The target was the small ribosomal subunit protein bS6 from Chlamydiota: MKKQKKQLYEGMFIISTHLSEDARNHALKRVTSKIETFDGKTEKVIEMGRKKLAYEIRMHKEGYYYLIYFNADTNILAELQREFHLNEDLLRFVLEKTDRVLESLEFKKLVETEG

The starting binder was a nanobody, numbered sequentially along its chain: QVQLVESGGGLVQAGGSLRLSCTASGRISYLYDFAWFRQAPGKEREFLATVNWGNGDPYYMDSVKGRFTISRDKGKNTVYLQMDSLKPEDTAVYYCTAAHPLFPETKYWGQGTQVTVSS

Predicted complex (target, then binder):
Amino acid sequence: MKKQKKQLYEGMFIISTHLSEDARNHALKRVTSKIETFDGKTEKVIEMGRKKLAYEIRMHKEGYYYLIYFNADTNILAELQREFHLNEDLLRFVLEKTDRVLESLEFKKLVETEG
Amino acid sequence: QVQLVESGGGLVQAGGSLRLSCTASGRISYLYDFAWFRQAPGKEREFLATVNWGNGDPYYMDSVKGRFTISRDKGKNTVYLQMDSLKPEDTAVYYCTAAHPLFPETKYWGQGTQVTVSS
């Protein structure tokens, strides 16, 4: 009831393809560790694979896509986003409030709806 | 399906400012990235900037960084390009685009708006 209000967030993170697999896994770990440093809790990580970017960014035509669900206090989002902006291994990231953890099949529905 | 309409182009003196608008139809997923491109006569289309619909995060090419500002207003389903310190070299047709990052090959394009910067 009366406690710091935690919200569920959905984050899409796109990591550079110029990294080795080990460096990419480290970059992913830095994302989840930063969330936990700010007293957030990672609920689920979905590895979506290597995909084309809509717009070429920093000489990349592709990126490694991760969807991460986590709980965090809304107070820390600005600082967390600031930290992610400093992470040069991230080509792009987007965070949004959500009320449910997405299953992998939901992306199939997006394709069918758009088609 | 997303439809985009640009507006706000026109004639402006060098050193002046102009604000372009791109209004999207339909419901926009928070994951969508919107972008501005431009194409001057006889040149290839040039990517300028992108903004994420969900969080408003921008990315700028070096050619416009510091002079142009991309932003969005979810309430109006609109993306903006604020262009300051305009130069004759900025003369071009400006296009708004949108793409879902999971389906990057399906880009939606507006029809463009002309910007002319006179010396």

All structures and effects on binding described here were computed, and none was measured.

The first mutant combined Tyr32 to Ile in CDR1 with Asp57 to Asn in CDR2. Tyr32 had no steady target contact, while Asp57 lay against the target's His85 and hydrogen-bonded to it. The pair was strongly disfavored by the calculation, and the starting design remained the reference. No reliable binding mode emerged, and neither substitution could be blamed alone.

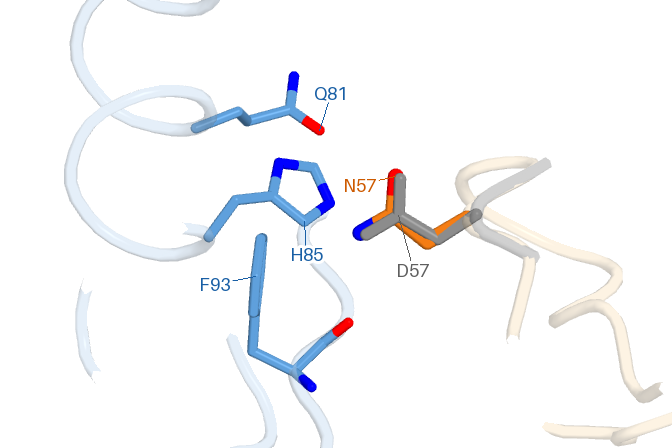
Asp57 to Asn is overlaid on the earlier pose near target Gln81, His85 and Phe93, with the old side chain gray, the new one orange and the target blue. These views use one predicted model apiece and draw its polar contacts as dashes; only those that persist from model to model count as bonds in the text.

The same Asp57, partner of target His85, was next changed to Tyr. Predicted binding was stronger, and this mutant became the reference. The ring rested against both His85 and Phe93 of the target, suggesting that broad aromatic contact was worth more here than the hydrogen bond.

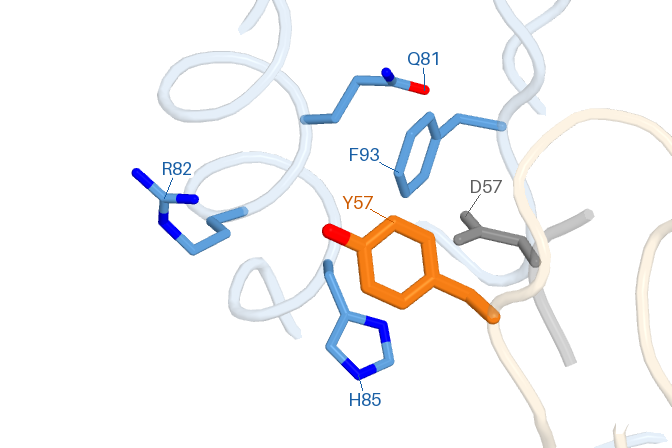
Asp57 to Tyr is shown with target Gln81, Arg82, His85 and Phe93.

Tyr57 to His then altered the ring touching target His85 and Phe93. The substitution was predicted to weaken binding and was dropped. Histidine kept Phe93 but lost His85, probably because its smaller ring could not span both.

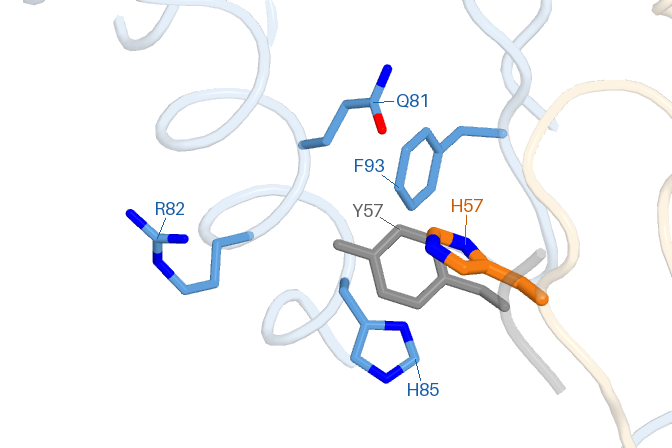
Tyr57 to His is shown with target Gln81, Arg82, His85 and Phe93.

Pro58 to Gln changed a neighboring CDR2 residue with no lasting target contact. Predicted binding was much weaker. Glutamine made no steady contact either, but the binder's Tyr57 lost target Phe93. The rigid proline may have been holding that tyrosine in position.

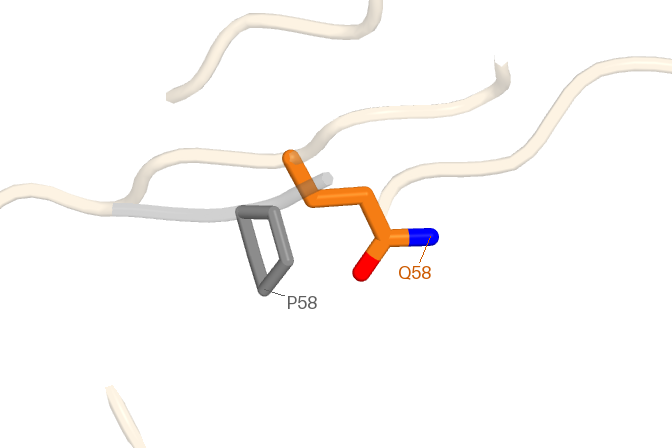
Pro58 to Gln is shown, with no target residue close enough to draw.

In CDR3, Pro101 to Leu replaced a residue that touched target Met12 and bonded through its backbone to target Tyr65. The calculation favored this mutant, which became the reference. Leucine kept the bond and met target Val94, while the binder's Leu102 gained target Met12, Phe107 and Val111. A larger hydrophobic side chain, and perhaps a freer backbone, seemed to suit this nonpolar surface.

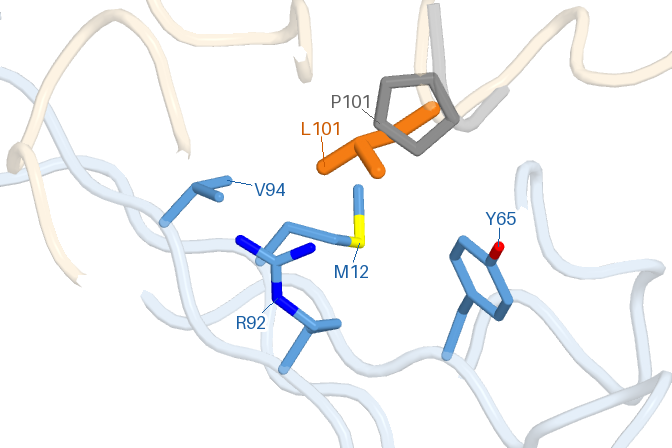
Pro101 to Leu is shown with target Met12, Tyr65, Arg92 and Val94.

Tyr30 to Trp and Asp33 to Asn were made together in CDR1. Tyr30 had hydrogen-bonded to target Glu10 and lain along Val94, Leu95 and Glu96; Asp33 had touched target Tyr55 and formed a salt bridge with Arg92. The pair was expected to hurt binding severely, and no dependable pose was found. Loss of the charge or the bulk of tryptophan could have been responsible.

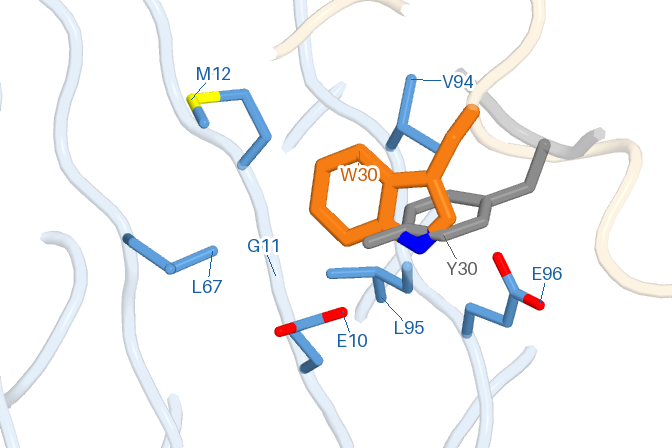
Tyr30 to Trp is shown with target residues including Glu10, Val94, Leu95 and Glu96.

Another mutant joined Tyr59 to Phe in CDR2 with Leu101 to His. Tyr59 had rested on target Ile57 and Arg58, bonding to the latter's backbone, while Leu101 had contacted target Val94 and Tyr65. Predicted binding was far weaker, and the complex could not be modelled with confidence. Removing the hydroxyl and placing a polar ring on a nonpolar surface were both plausible causes.

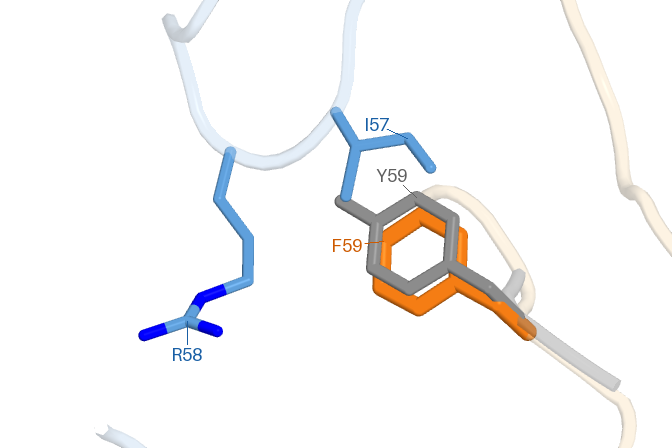
Tyr59 to Phe is overlaid on the earlier pose beside target Ile57 and Arg58.

Leu31 to Gly was paired with Asp33 to Glu in CDR1. Leu31 had only grazed target Val94 and Val111, whereas Asp33 had touched target Tyr55 and paired with Arg92. Together they were predicted to boost binding, and both entered the reference. Glu33 kept the salt bridge, Gly31 made little contact, and the pose shifted. The binder's Ser29 and Tyr32 gained hydrogen bonds to target Glu112, and its Tyr57 gained one to Arg92, although Tyr30 lost much of its contact. A more flexible loop and a longer acid may have allowed this fit, but their contributions were not separated.

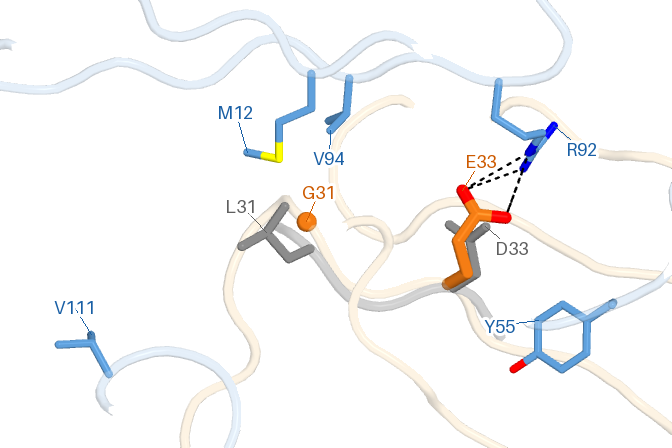
Leu31 to Gly and Asp33 to Glu are shown with target Met12, Tyr55, Arg92, Val94 and Val111.

Phe103 to Gly removed a CDR3 ring that lay against target Lys108, Lys109, Glu112 and Thr113. This was predicted to diminish binding. Glycine made no steady contact, and the CDR1 bonds to Glu112 disappeared, so the ring probably helped secure this helical stretch of the target.

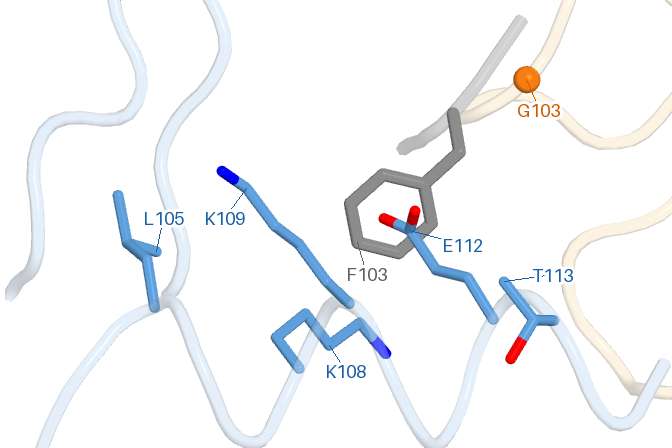
Phe103 to Gly is shown with target Leu105, Lys108, Lys109, Glu112 and Thr113.

His100 to Asn and Lys107 to Arg were combined in CDR3. His100 had leaned on and hydrogen-bonded to target Glu112; Lys107 had touched target Ala54 and Tyr55, bonding to the Ala54 backbone. The calculation strongly disfavored the pair. Both hydrogen bonds survived, but close packing with Glu112 and Ala54 did not. Shape may therefore have mattered at one or both positions.

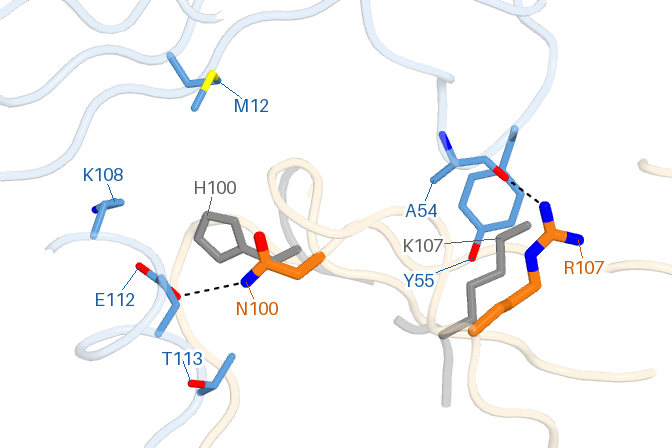
His100 to Asn and Lys107 to Arg are shown with target residues including Ala54, Tyr55 and Glu112.

Phe103 to Tyr added a hydroxyl to the ring facing target Lys108, Lys109, Glu112 and Thr113. Predicted binding was weaker. Tyrosine bonded to the Lys108 backbone and touched Lys109 and Leu110, but left Glu112 and Thr113. The new bond apparently did not repay the loss of phenylalanine's fit.

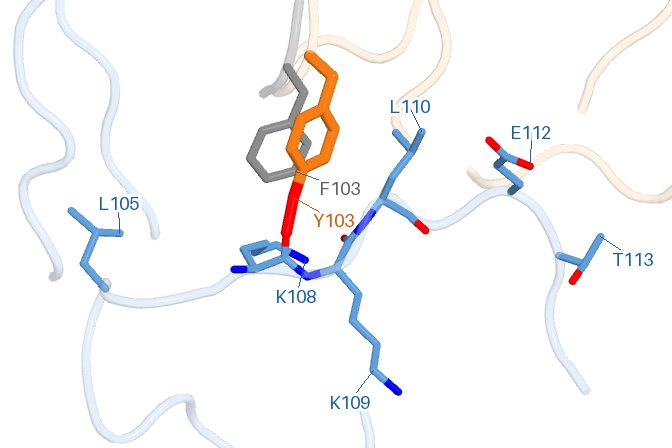
Phe103 to Tyr is shown with target residues including Lys108, Lys109, Leu110, Glu112 and Thr113.

Ala99 to Met accompanied Leu101 to Glu in CDR3. Ala99 had only brushed target Ala54 and Tyr55, while Leu101 now sat against target Met12, Ile14, Arg92 and Phe93. The mutant was predicted to weaken binding greatly and gave no trustworthy pose. Burying a charge among mostly hydrophobic residues may have been costly, as may crowding at position 99.

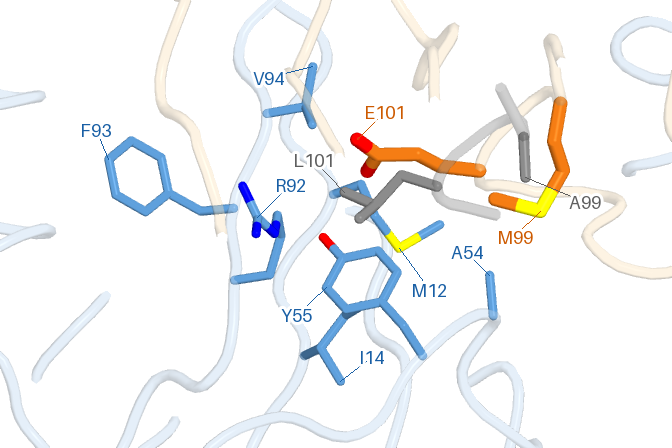
Ala99 to Met and Leu101 to Glu are shown with target residues including Met12, Ile14, Ala54, Tyr55 and Phe93.

Tyr57 to Arg replaced a ring that by then touched target Gln81, His85 and Phe93, with a backbone bond to Arg92. This was expected to hurt binding badly. Arginine kept that bond and both touched and hydrogen-bonded to His85, but lost Gln81 and Phe93. A flexible, charged chain seemed a poor substitute for the broad ring.

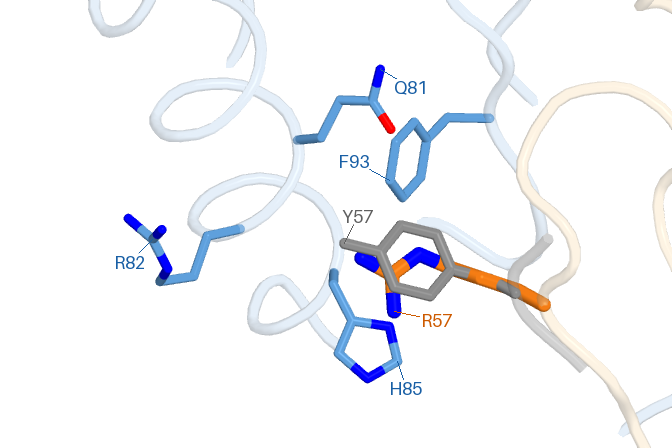
Tyr57 to Arg is shown with target Gln81, Arg82, His85 and Phe93.

Leu101 to Trp enlarged the residue lying on target Met12, Ile14, Arg92 and Phe93. Predicted binding was essentially unchanged, so leucine stayed. Tryptophan kept Met12 and otherwise reached target Met48, Tyr65, Leu67 and Lys108, apparently trading one largely hydrophobic patch for another.

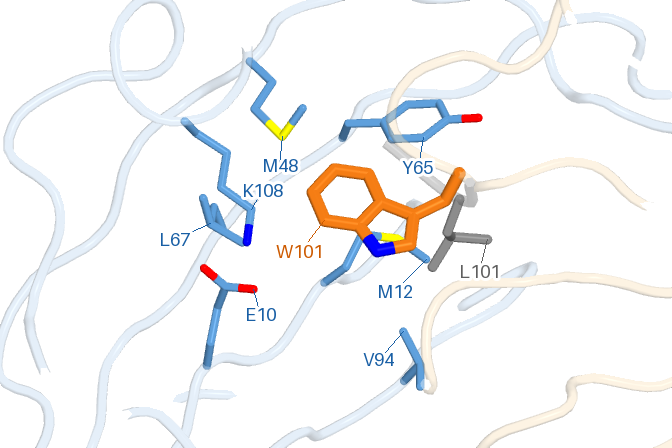
Leu101 to Trp is shown with target residues including Met12, Met48, Tyr65, Leu67 and Lys108.

His100 to Arg changed the residue that rested on and bonded to target Glu112. The calculation disfavored it. Despite its complementary charge, arginine touched Glu112 without a hydrogen bond, and the CDR1 bonds to that residue vanished too. Histidine's compact ring probably fitted this polar cluster better.

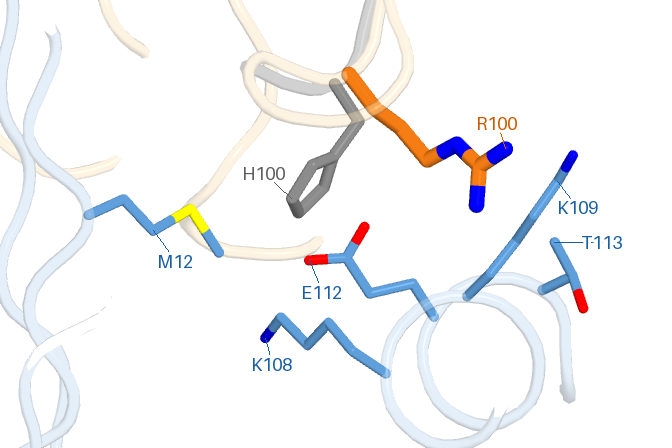
His100 to Arg is shown with target Met12, Lys108, Lys109, Glu112 and Thr113.

Asn55 to Tyr altered a CDR2 residue that hydrogen-bonded to the backbone of target Phe93. Predicted binding stayed about level, and asparagine was retained. The tyrosine touched target Leu77, Leu95 and Glu96 and formed a main-chain bond with Leu95. Losses elsewhere, including binder Leu101 against target Ile14, may have offset these gains.

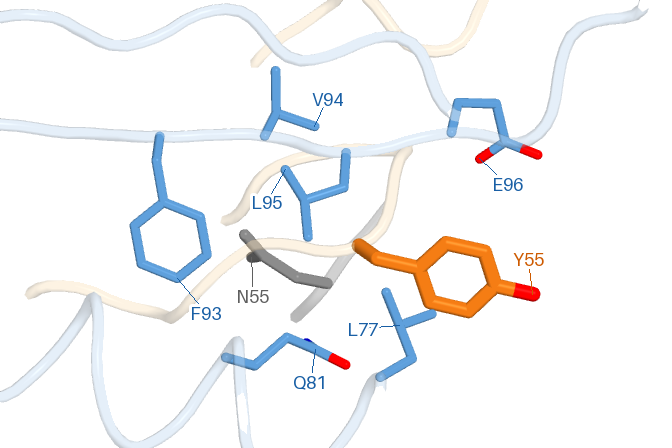
Asn55 to Tyr is shown with target residues including Leu77, Phe93, Leu95 and Glu96.

Tyr57 to Ser was combined with Tyr108 to Phe in CDR3. Tyr57 had covered target Gln81, His85 and Phe93, and Tyr108 had bonded to the backbone of target Thr113. The pair was predicted to diminish binding sharply. Ser57 kept only the backbone bond to target Arg92, and Phe108 had no steady contact. Either loss could have contributed.

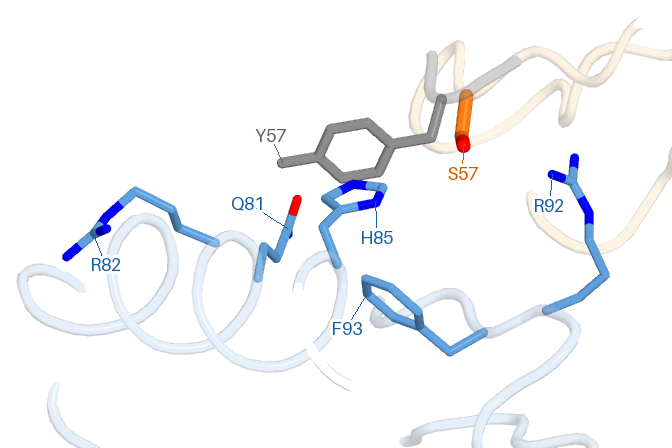
Tyr57 to Ser is shown with target Gln81, Arg82, His85, Arg92 and Phe93.

The best design thus carried Leu31 to Gly, Asp33 to Glu, Asp57 to Tyr and Pro101 to Leu. Its predicted binding was much stronger than that of the starting nanobody, and its interface was modelled with confidence.

Its sequence was: QVQLVESGGGLVQAGGSLRLSCTASGRISYGYEFAWFRQAPGKEREFLATVNWGNGYPYYMDSVKGRFTISRDKGKNTVYLQMDSLKPEDTAVYYCTAAHLLFPETKYWGQGTQVTVSS

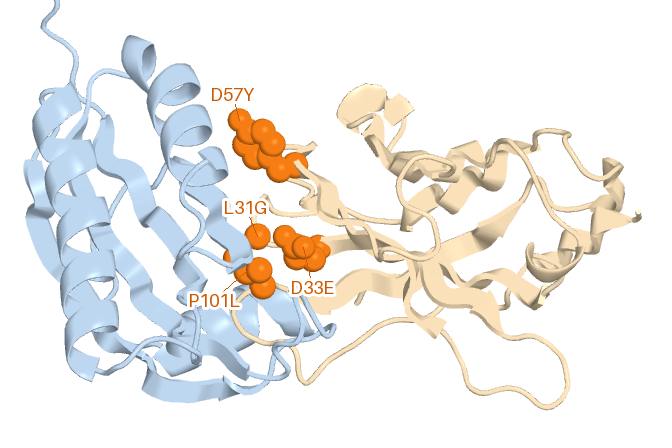
The whole final complex is shown with the target pale blue, the binder pale orange and the substituted side chains as orange spheres.

Against this target, the predictions favored a tyrosine at binder position 57, spanning target Gln81, His85 and Phe93, with Pro58 beside it. They favored a sizeable hydrophobic residue at 101, leucine or equally tryptophan, near target Met12, and Phe103 and His100 against the helical stretch around target Glu112. An acid at 33 paired with target Arg92 in every reference, with Glu33 favored in combination with Gly31. The binder's Ala35, Phe37, Phe47, Thr50, Thr97 and Lys107 surrounded target Tyr55, although none was tested alone.

The predictions argued against smaller or charged replacements for Tyr57, glutamine at 58, removing or hydroxylating the ring at 103, and arginine at 100. Polar residues at 101 and a neutral residue at 33 were also suspect, though seen only in double mutants. Overall, the calculation favored well-fitted aromatic and hydrophobic side chains, and a new hydrogen bond did not make up for losing that fit.